Q: What are the two sequences?

A: The target, a DinB family protein from Bacteroidota: MEIREACYNILDQVGAVIEQISDEEFVRPVQSFNGATIGQHFRHSLEFFQCLVKGYPQGAVSYDKRQHDKNLESNKILALDVINTVKLFIEHCDVNKAINLYVSYDPQNDKEVVVSSNMAREITYNIEHIVHHMALVKIGIKEVCPSVELPAEFGIAVSTIKYHKISSEG

The starting design, an 84-residue minibinder: DFEKKVEELENASEDEFAAYFVSLVLSAKSAAELKKAAKAFIKVKGSDGFDSQTDEFEKEAEKTEFSDFVYLRLTVVYAIIKKQ

Predicted structure:
Amino acid sequence: MEIREACYNILDQVGAVIEQISDEEFVRPVQSFNGATIGQHFRHSLEFFQCLVKGYPQGAVSYDKRQHDKNLESNKILALDVINTVKLFIEHCDVNKAINLYVSYDPQNDKEVVVSSNMAREITYNIEHIVHHMALVKIGIKEVCPSVELPAEFGIAVSTIKYHKISSEG
Amino acid sequence: DFEKKVEELENASEDEFAAYFVSLVLSAKSAAELKKAAKAFIKVKGSDGFDSQTDEFEKEAEKTEFSDFVYLRLTVVYAIIKKQ
């Protein structure tokens, strides 16, 4: 099963990097982020996963209505706990389960459009979303966390990694 | 102790069950412990009993400062039960 393994591997990379980041570095304003923090980028991505998990039993997800948890962006231990729990969920969920995605395209009102989706598609979206934030965090880590060791493929899409391997011929 | 909480859950009255289950699920530190919580649930309420408890589980989760984390773990248990 490739989507579960892909999700596991991405979350493992995020967890390993968070373990290396100090409490102070996790919440330090980053100049390249216009004052946002590494913790805020991880919180944002993790909240999308939490929102998906919360909606799974009912088959309904609205990322626009997710709650913001400031403890998650400022407490790396809670971030690590969420990562480990999401990994366990991905192991056991039905990836074929139908999901209705509720989306608002107008920031001035609460009207939502319903889009037919499924768990595999929503997991794929969450992988792409967190990889995007990993790429941004990589910039912030290089700016403010010189002792953190990043995997070479951190924040790089799987399709880009495969292209490089094919081109190198090995 | 997680195993002590399992025992307490299995002996809980109808009125105590949701509070004991939320406490058990929040205390789990591994995949194995969450699987044990799912087994204990099935033993007491049956594999089809989870949906009838969701309102009580939500009520108990909101009493904690970790309600988002409790919901996450309750959903993991739900997924385990349905996979059985």
């Amino acid at each position: 099963m490739e989507i579960r393994e892909a999700c596991y591997n991405i979350l493992d990379q995020v967890g390993a990097v968070i373990e290396q980041i100090s409490d102070e570095e996790f919440v330090r304003p980053v100049q390249s982020f216009n004052g946002a923090t590494i913790g805020q980028h991880f919180r944002h991505s993790l909240e999308f996963f939490q929102c998906l998990v919360k909606g799974y039993p009912q088959g309904a997800v609205s990322y626009d209505k997710r709650q913001h948890d400031k403890n998650l962006e400022s407490n790396k231990i809670l971030a690590l706990d969420v990562i480990n729990t999401v990994k366990l969920f991905i192991e056991h969920c039905d990836v074929n389960k139908a999901i209705n995605l509720y989306v608002s395209y107008d920031p001035q009102n609460d009207k939502e459009v319903v889009v037919s989706s499924n768990m595999a598609r929503e997991i794929t979206y969450n992988i792409e979303h967190i990889v995007h934030h990993m790429a941004l965090v990589k910039i912030g880590i290089k700016e403010v966390c010189p002792s953190v060791e990043l995997p070479a493929e951190f924040g790089i899409a799987v399709s880009t990694i495969k292209y490089h391997k094919i081109s190198s011929e090995g | 102790d997680f195993e002590k909480k399992v025992e307490e859950l299995e002996n809980a009255s109808e009125d105590e069950f949701a509070a004991y289950f939320v406490s058990l699920v929040l205390s789990a530190k591994s995949a194995a412990e969450l699987k044990k919580a799912a087994k204990a649930f099935i033993k007491v309420k049956g594999s089809d009993g989870f949906d009838s408890q969701t309102d009580e589980f939500e009520k108990e989760a909101e009493k904690t400062e970790f309600s988002d984390f409790v919901y996450l773990r309750l959903t993991v248990v739900y997924a385990i039960i349905k996979k059985q």

Q: Where do they meet?

A: On a mostly helical target surface, where V53, Y56, P57, L78, V82, L88 and F89 lie among polar residues such as D81 and H92. The binder docks through helix 5, helped by A31 and L34 on helix 3. Every structure and binding outcome here is computed, not measured.

Q: What comes of L to A at position 34, R to K at 73 and Y to F at 78?

A: Predicted affinity falls. In the baseline, the best design so far, L34 touches target L88, R73 forms a salt bridge with target D81, and Y78 lies against target Y56 and P57. The variant has no reliable pose, so the cause is unclear.

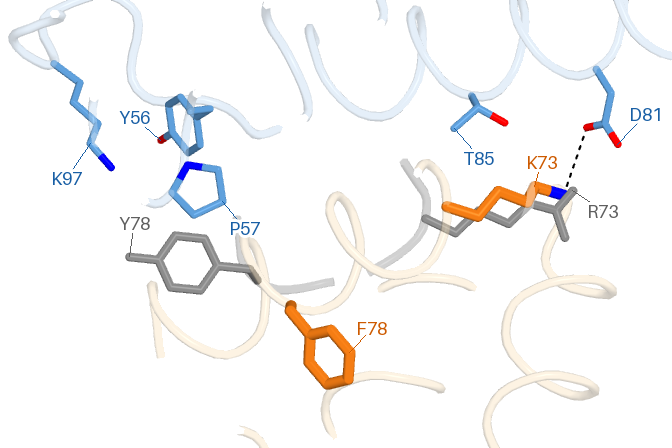
Y to F at 78 and R to K at 73 with target Y56, P57 and D81; old side chains are gray, new ones orange and target residues blue. The close-ups each come from a single predicted structure, whose polar contacts are dashed; only those that persist from model to model count as bonds in the text.

Q: And F to H at position 69 with R to H at 73?

A: Predicted binding is about the same, so the baseline stays. H69 keeps target L78, loses V82 and hydrogen-bonds to target D69. H73 trades the salt bridge for hydrogen bonds to target D81 and T85, which may compensate.

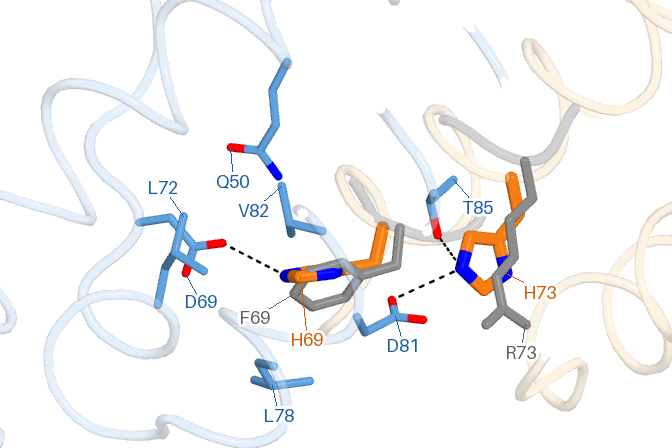
F to H at 69 and R to H at 73, with target D69, L78, D81 and T85.

Q: What about K to S at position 83, at the end of helix 5?

A: The design is predicted to bind more tightly and becomes the baseline. Lysine only rests against target H92, whereas serine hydrogen-bonds to it, the likely source of the gain.

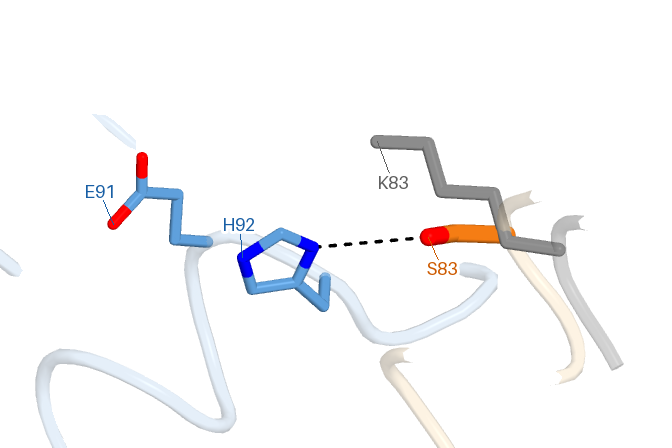
K to S at 83, with target E91 and H92.

Q: R to K at position 73, V to M at 76, Y to D at 78 and A to V at 79?

A: The predicted effect is strongly negative, and no dependable pose emerges. Binder V76 and A79 sit against target F89, so larger side chains may crowd it, while aspartate at 78 removes the ring beside target Y56 and P57.

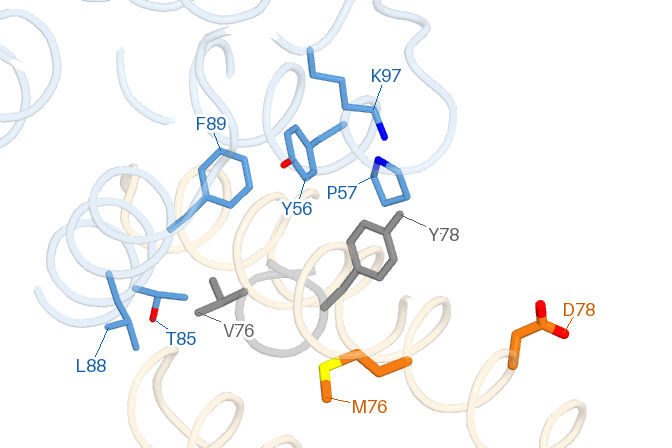
Y to D at 78 and V to M at 76, laid onto the earlier pose, with target Y56, P57 and F89.

Q: T to L at position 75 and A to W at 79?

A: This is a poorer predicted binder. Position 75 leaves target V53, Y56, P57 and F89 for K54, and 79 leaves target F89 and H92 for Y56. Binder Y78 loses its packing too, suggesting that the added bulk does not fit.

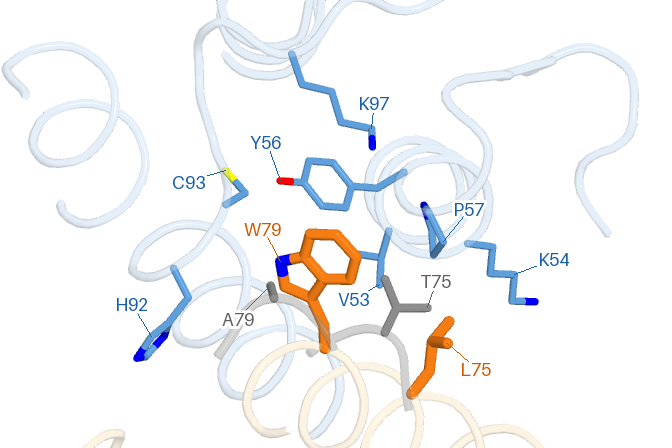
T to L at 75 and A to W at 79, with target V53, K54, Y56 and H92.

Q: A to L at position 31, K to N at 35 and F to W at 69?

A: Predicted affinity drops sharply. L31 adds target N84 to its L88 contact, position 35 on helix 3 stays peripheral, and W69 reaches target D81 and V82 besides L78. Binder D68 even gains a salt bridge to target K54, so the contacts do not explain the loss.

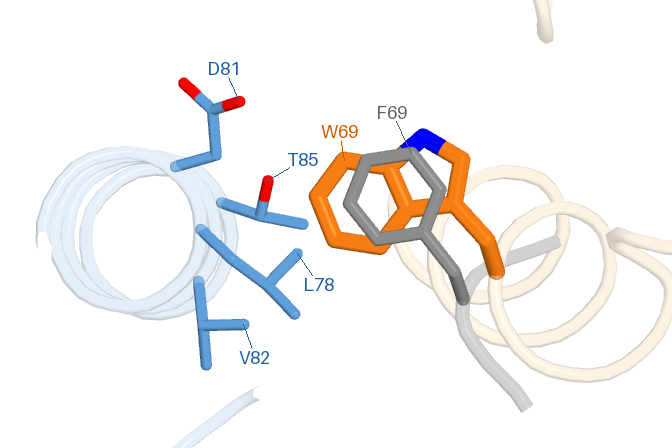
F to W at 69, with target L78, D81 and V82.

Q: A to H at position 31, L to M at 34, V to R at 76 and S to D at 83?

A: These are predicted to impair binding severely, leaving no trustworthy pose. Arginine may bury a charge where valine meets target T85, L88 and F89. Both helix 3 contacts with target L88 and the serine bonded to H92 are also edited, so blame is uncertain.

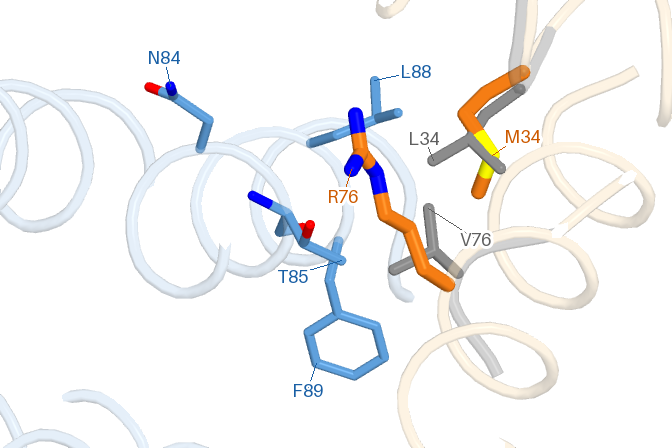
V to R at 76 and L to M at 34, laid onto the earlier pose, with target T85, L88 and F89.

Q: K to W at position 35, T to S at 75 and A to G at 79?

A: The design is predicted to bind far more weakly, and its placement is uncertain. Shrinking both 75 and 79 may loosen packing around target F89, or tryptophan may not fit where K35 skims target L88.

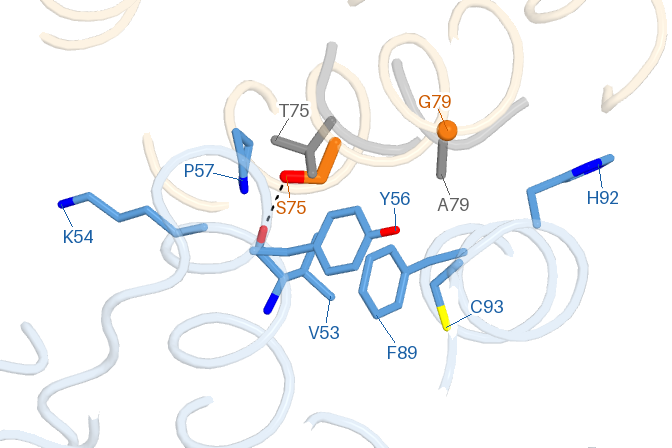
T to S at 75 and A to G at 79, with target V53, F89 and H92.

Q: A to P at position 31, D to E at 68 and I to V at 80?

A: Predicted affinity rises, and all three carry forward. P31 touches target N84 as well as L88. On helix 5, E68 still only grazes target K54 and Q67, and V80 keeps target L88 and H92. These small shifts single out no edit.

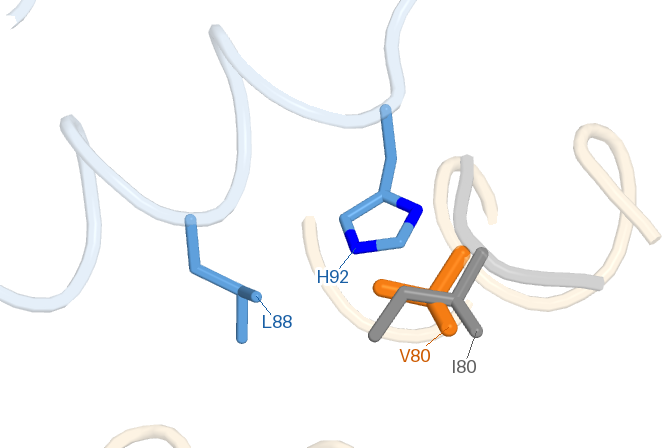
I to V at 80, with target L88 and H92.

Q: P to Y at position 31 and E to S at 68?

A: The result is a much poorer predicted binder, without a credible pose. Tyrosine may be too large for proline's place against target N84 and L88, and serine removes a negative charge near target K54.

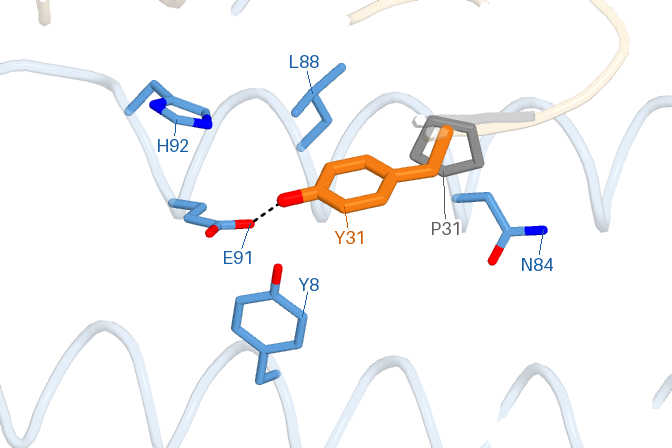
P to Y at 31, with target N84 and L88.

Q: L to T at position 72 alone?

A: The predicted effect is negative. Leucine, on helix 5, spans target Q50, V53, V82 and T85, while the shorter, polar threonine holds no steady contact here. The binder shifts, and its S83 loses the hydrogen bond to target H92.

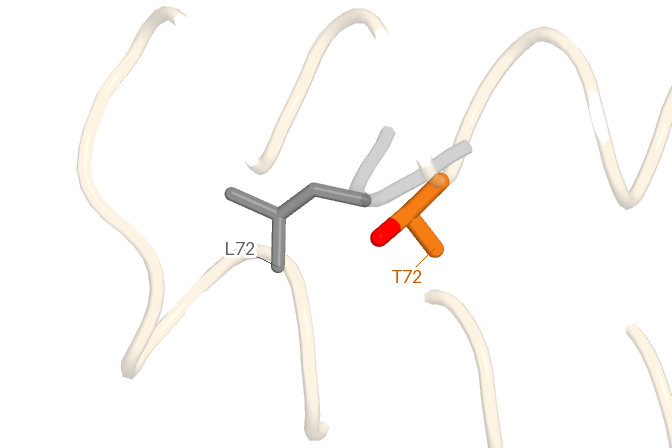
L to T at 72, with the old binder laid onto the new pose and no target residue close enough to draw.

Q: F to L at position 69 with L to T at 72?

A: Again the design is predicted to bind more weakly. L69 keeps target L78 but loses D69 and V82, and T72 only brushes target Q50, V53 and T85. Lost packing at 72 is the likely cost.

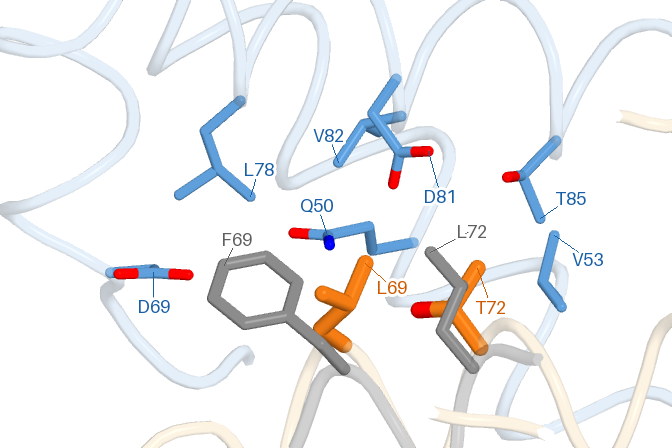
L to T at 72 and F to L at 69, with target Q50, V53, L78 and V82.

Q: F to L at position 69 with V to A at 76?

A: This pair is predicted to improve binding greatly and sets a new baseline. L69 lies against target L78 and D81, and A76 retains only target F89. Binder L72, R73 and T75 gain target V86, T85 and F89 respectively, so the smaller side chains may let helix 5 settle closer.

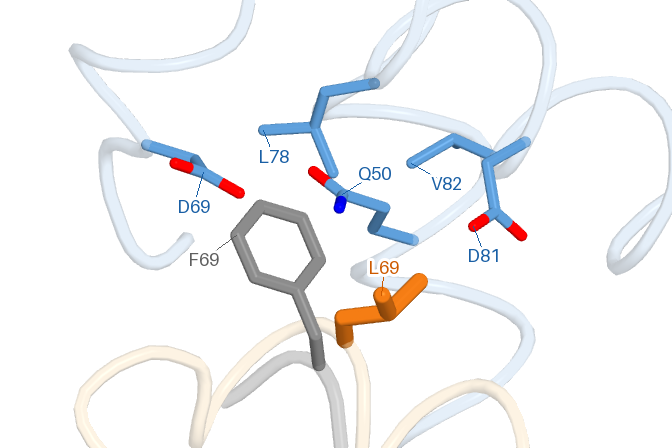
F to L at 69, with target L78, D81 and V82.

Q: L to P at position 69 and R to I at 73?

A: Predicted affinity falls steeply. Position 69 loses target L78 and D81, the salt bridge from 73 disappears, and the pose moves. Proline may also distort the helix.

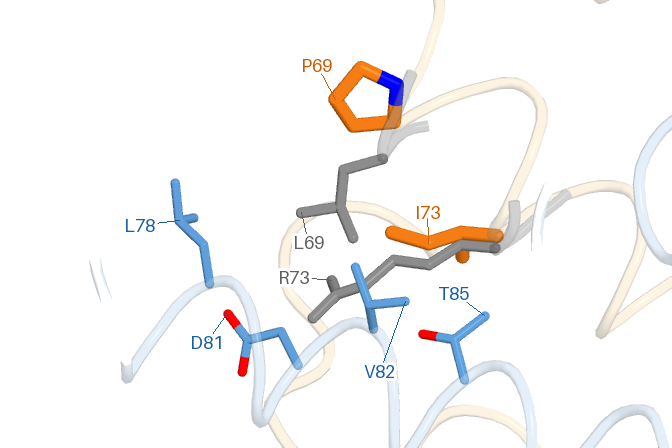
L to P at 69 and R to I at 73, with target L78, D81 and T85.

Q: L to F at position 69, L to Y at 72 and R to K at 73?

A: The predicted effect is heavily negative. The binder docks differently, and none of the three keeps a steady contact. Tyrosine may overfill leucine's space among target V53, V82 and V86.

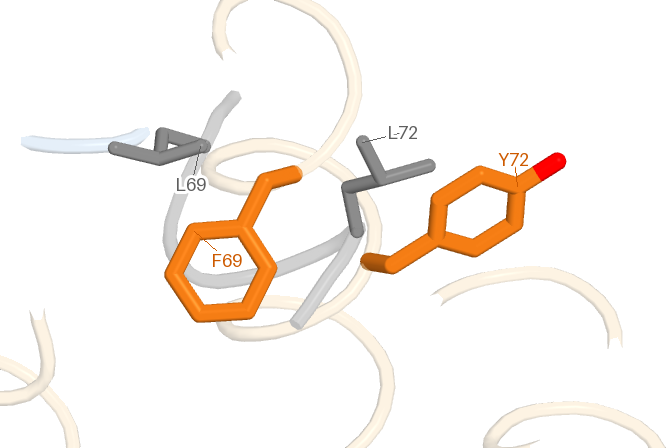
L to Y at 72 and L to F at 69, with the old binder laid onto the new pose and no target residue close enough to draw.

Q: L to M at position 34 and R to T at 73?

A: Binding is predicted to be much weaker. In a different pose, 34 loses target L88 and 73 loses target D81 and T85. Threonine is probably too short to reach D81, though either edit could be responsible.

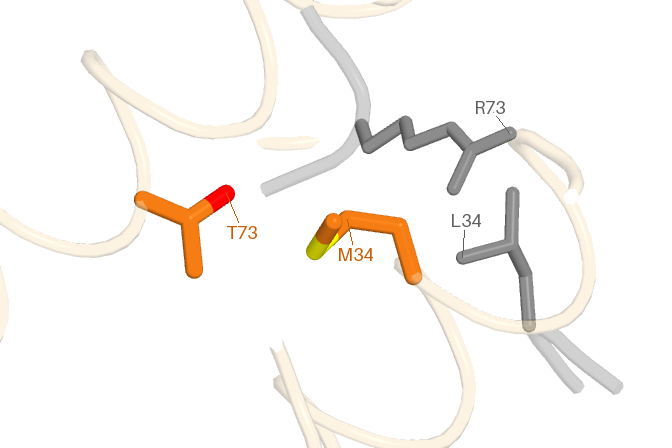
R to T at 73 and L to M at 34, with the old binder laid onto the new pose and no target residue close enough to draw.

Q: E to T at position 68, L to V at 72, R to Q at 73 and V to F at 80?

A: Predicted affinity is essentially unchanged, and the baseline stands. Salt bridges from 68 to target K54 and from 73 to target D81 vanish, V72 keeps partial packing, and F80 holds target H92 but not L88. New contacts, including a backbone hydrogen bond between binder K29 and target N84, may offset this.

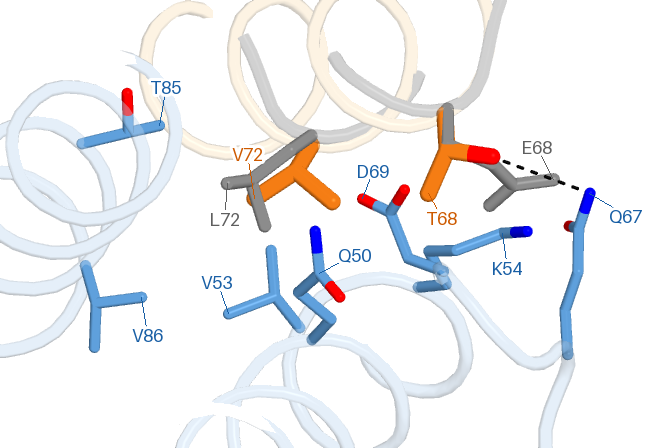
L to V at 72 and E to T at 68, with target Q50, V53, K54 and D69.

Q: D to K at position 15, F to Y at 66, L to T at 72 and T to G at 75?

A: This is a better predicted binder, and the edits are kept. K15, on helix 2, makes no steady contact, and loop residue Y66 skims target N71. T72 now hydrogen-bonds to target Q50, G75 gives up most of its packing, and binder A79 gains target C93. Glycine may let threonine approach Q50, but no variant isolates that.

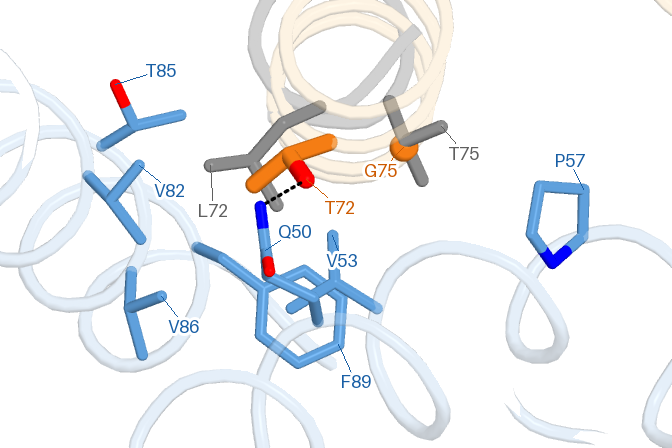
L to T at 72 and T to G at 75, with target Q50, V53, T85 and F89.

Q: Which design is best overall?

A: That last one, predicted to bind far more tightly than the start, with a confidently modelled interface: DFEKKVEELENASEKEFAAYFVSLVLSAKSPAELKKAAKAFIKVKGSDGFDSQTDEFEKEAEKTEYSELVYTRLGAVYAVIKSQ

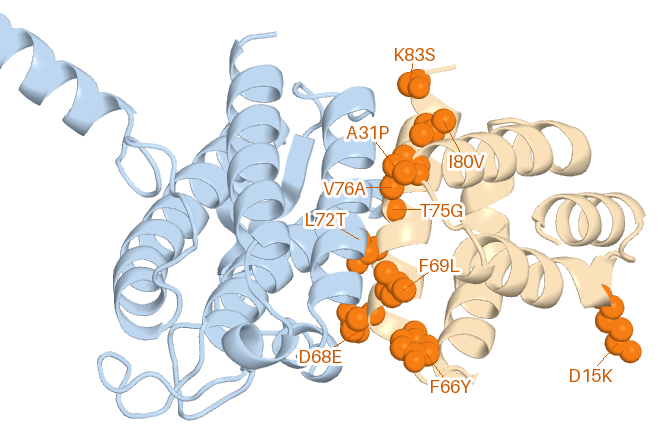
The final complex, target pale blue and binder pale orange, with side chains that differ from the start as orange spheres.

Q: What does this target want from a binder?

A: The predictions favor a closely fitting helix 5. That means leucine at 69 against target L78, small residues at 75, 76 and 79 around target F89, and tyrosine at 78 against target Y56 and P57. Position 72 suits leucine, while threonine succeeds only alongside other edits, including glycine at 75. On helix 3, P31 and L34 cover target L88, as does V80 from helix 5.

Among polar contacts, S83 bonding to target H92 has the clearest support. E68 and R73 pair with target K54 and D81, though designs lacking these salt bridges can hold level. The predictions disfavor designs with bulk at 31, 72, 75, 76 or 79, or proline at 69, with the caution that each comes with other edits.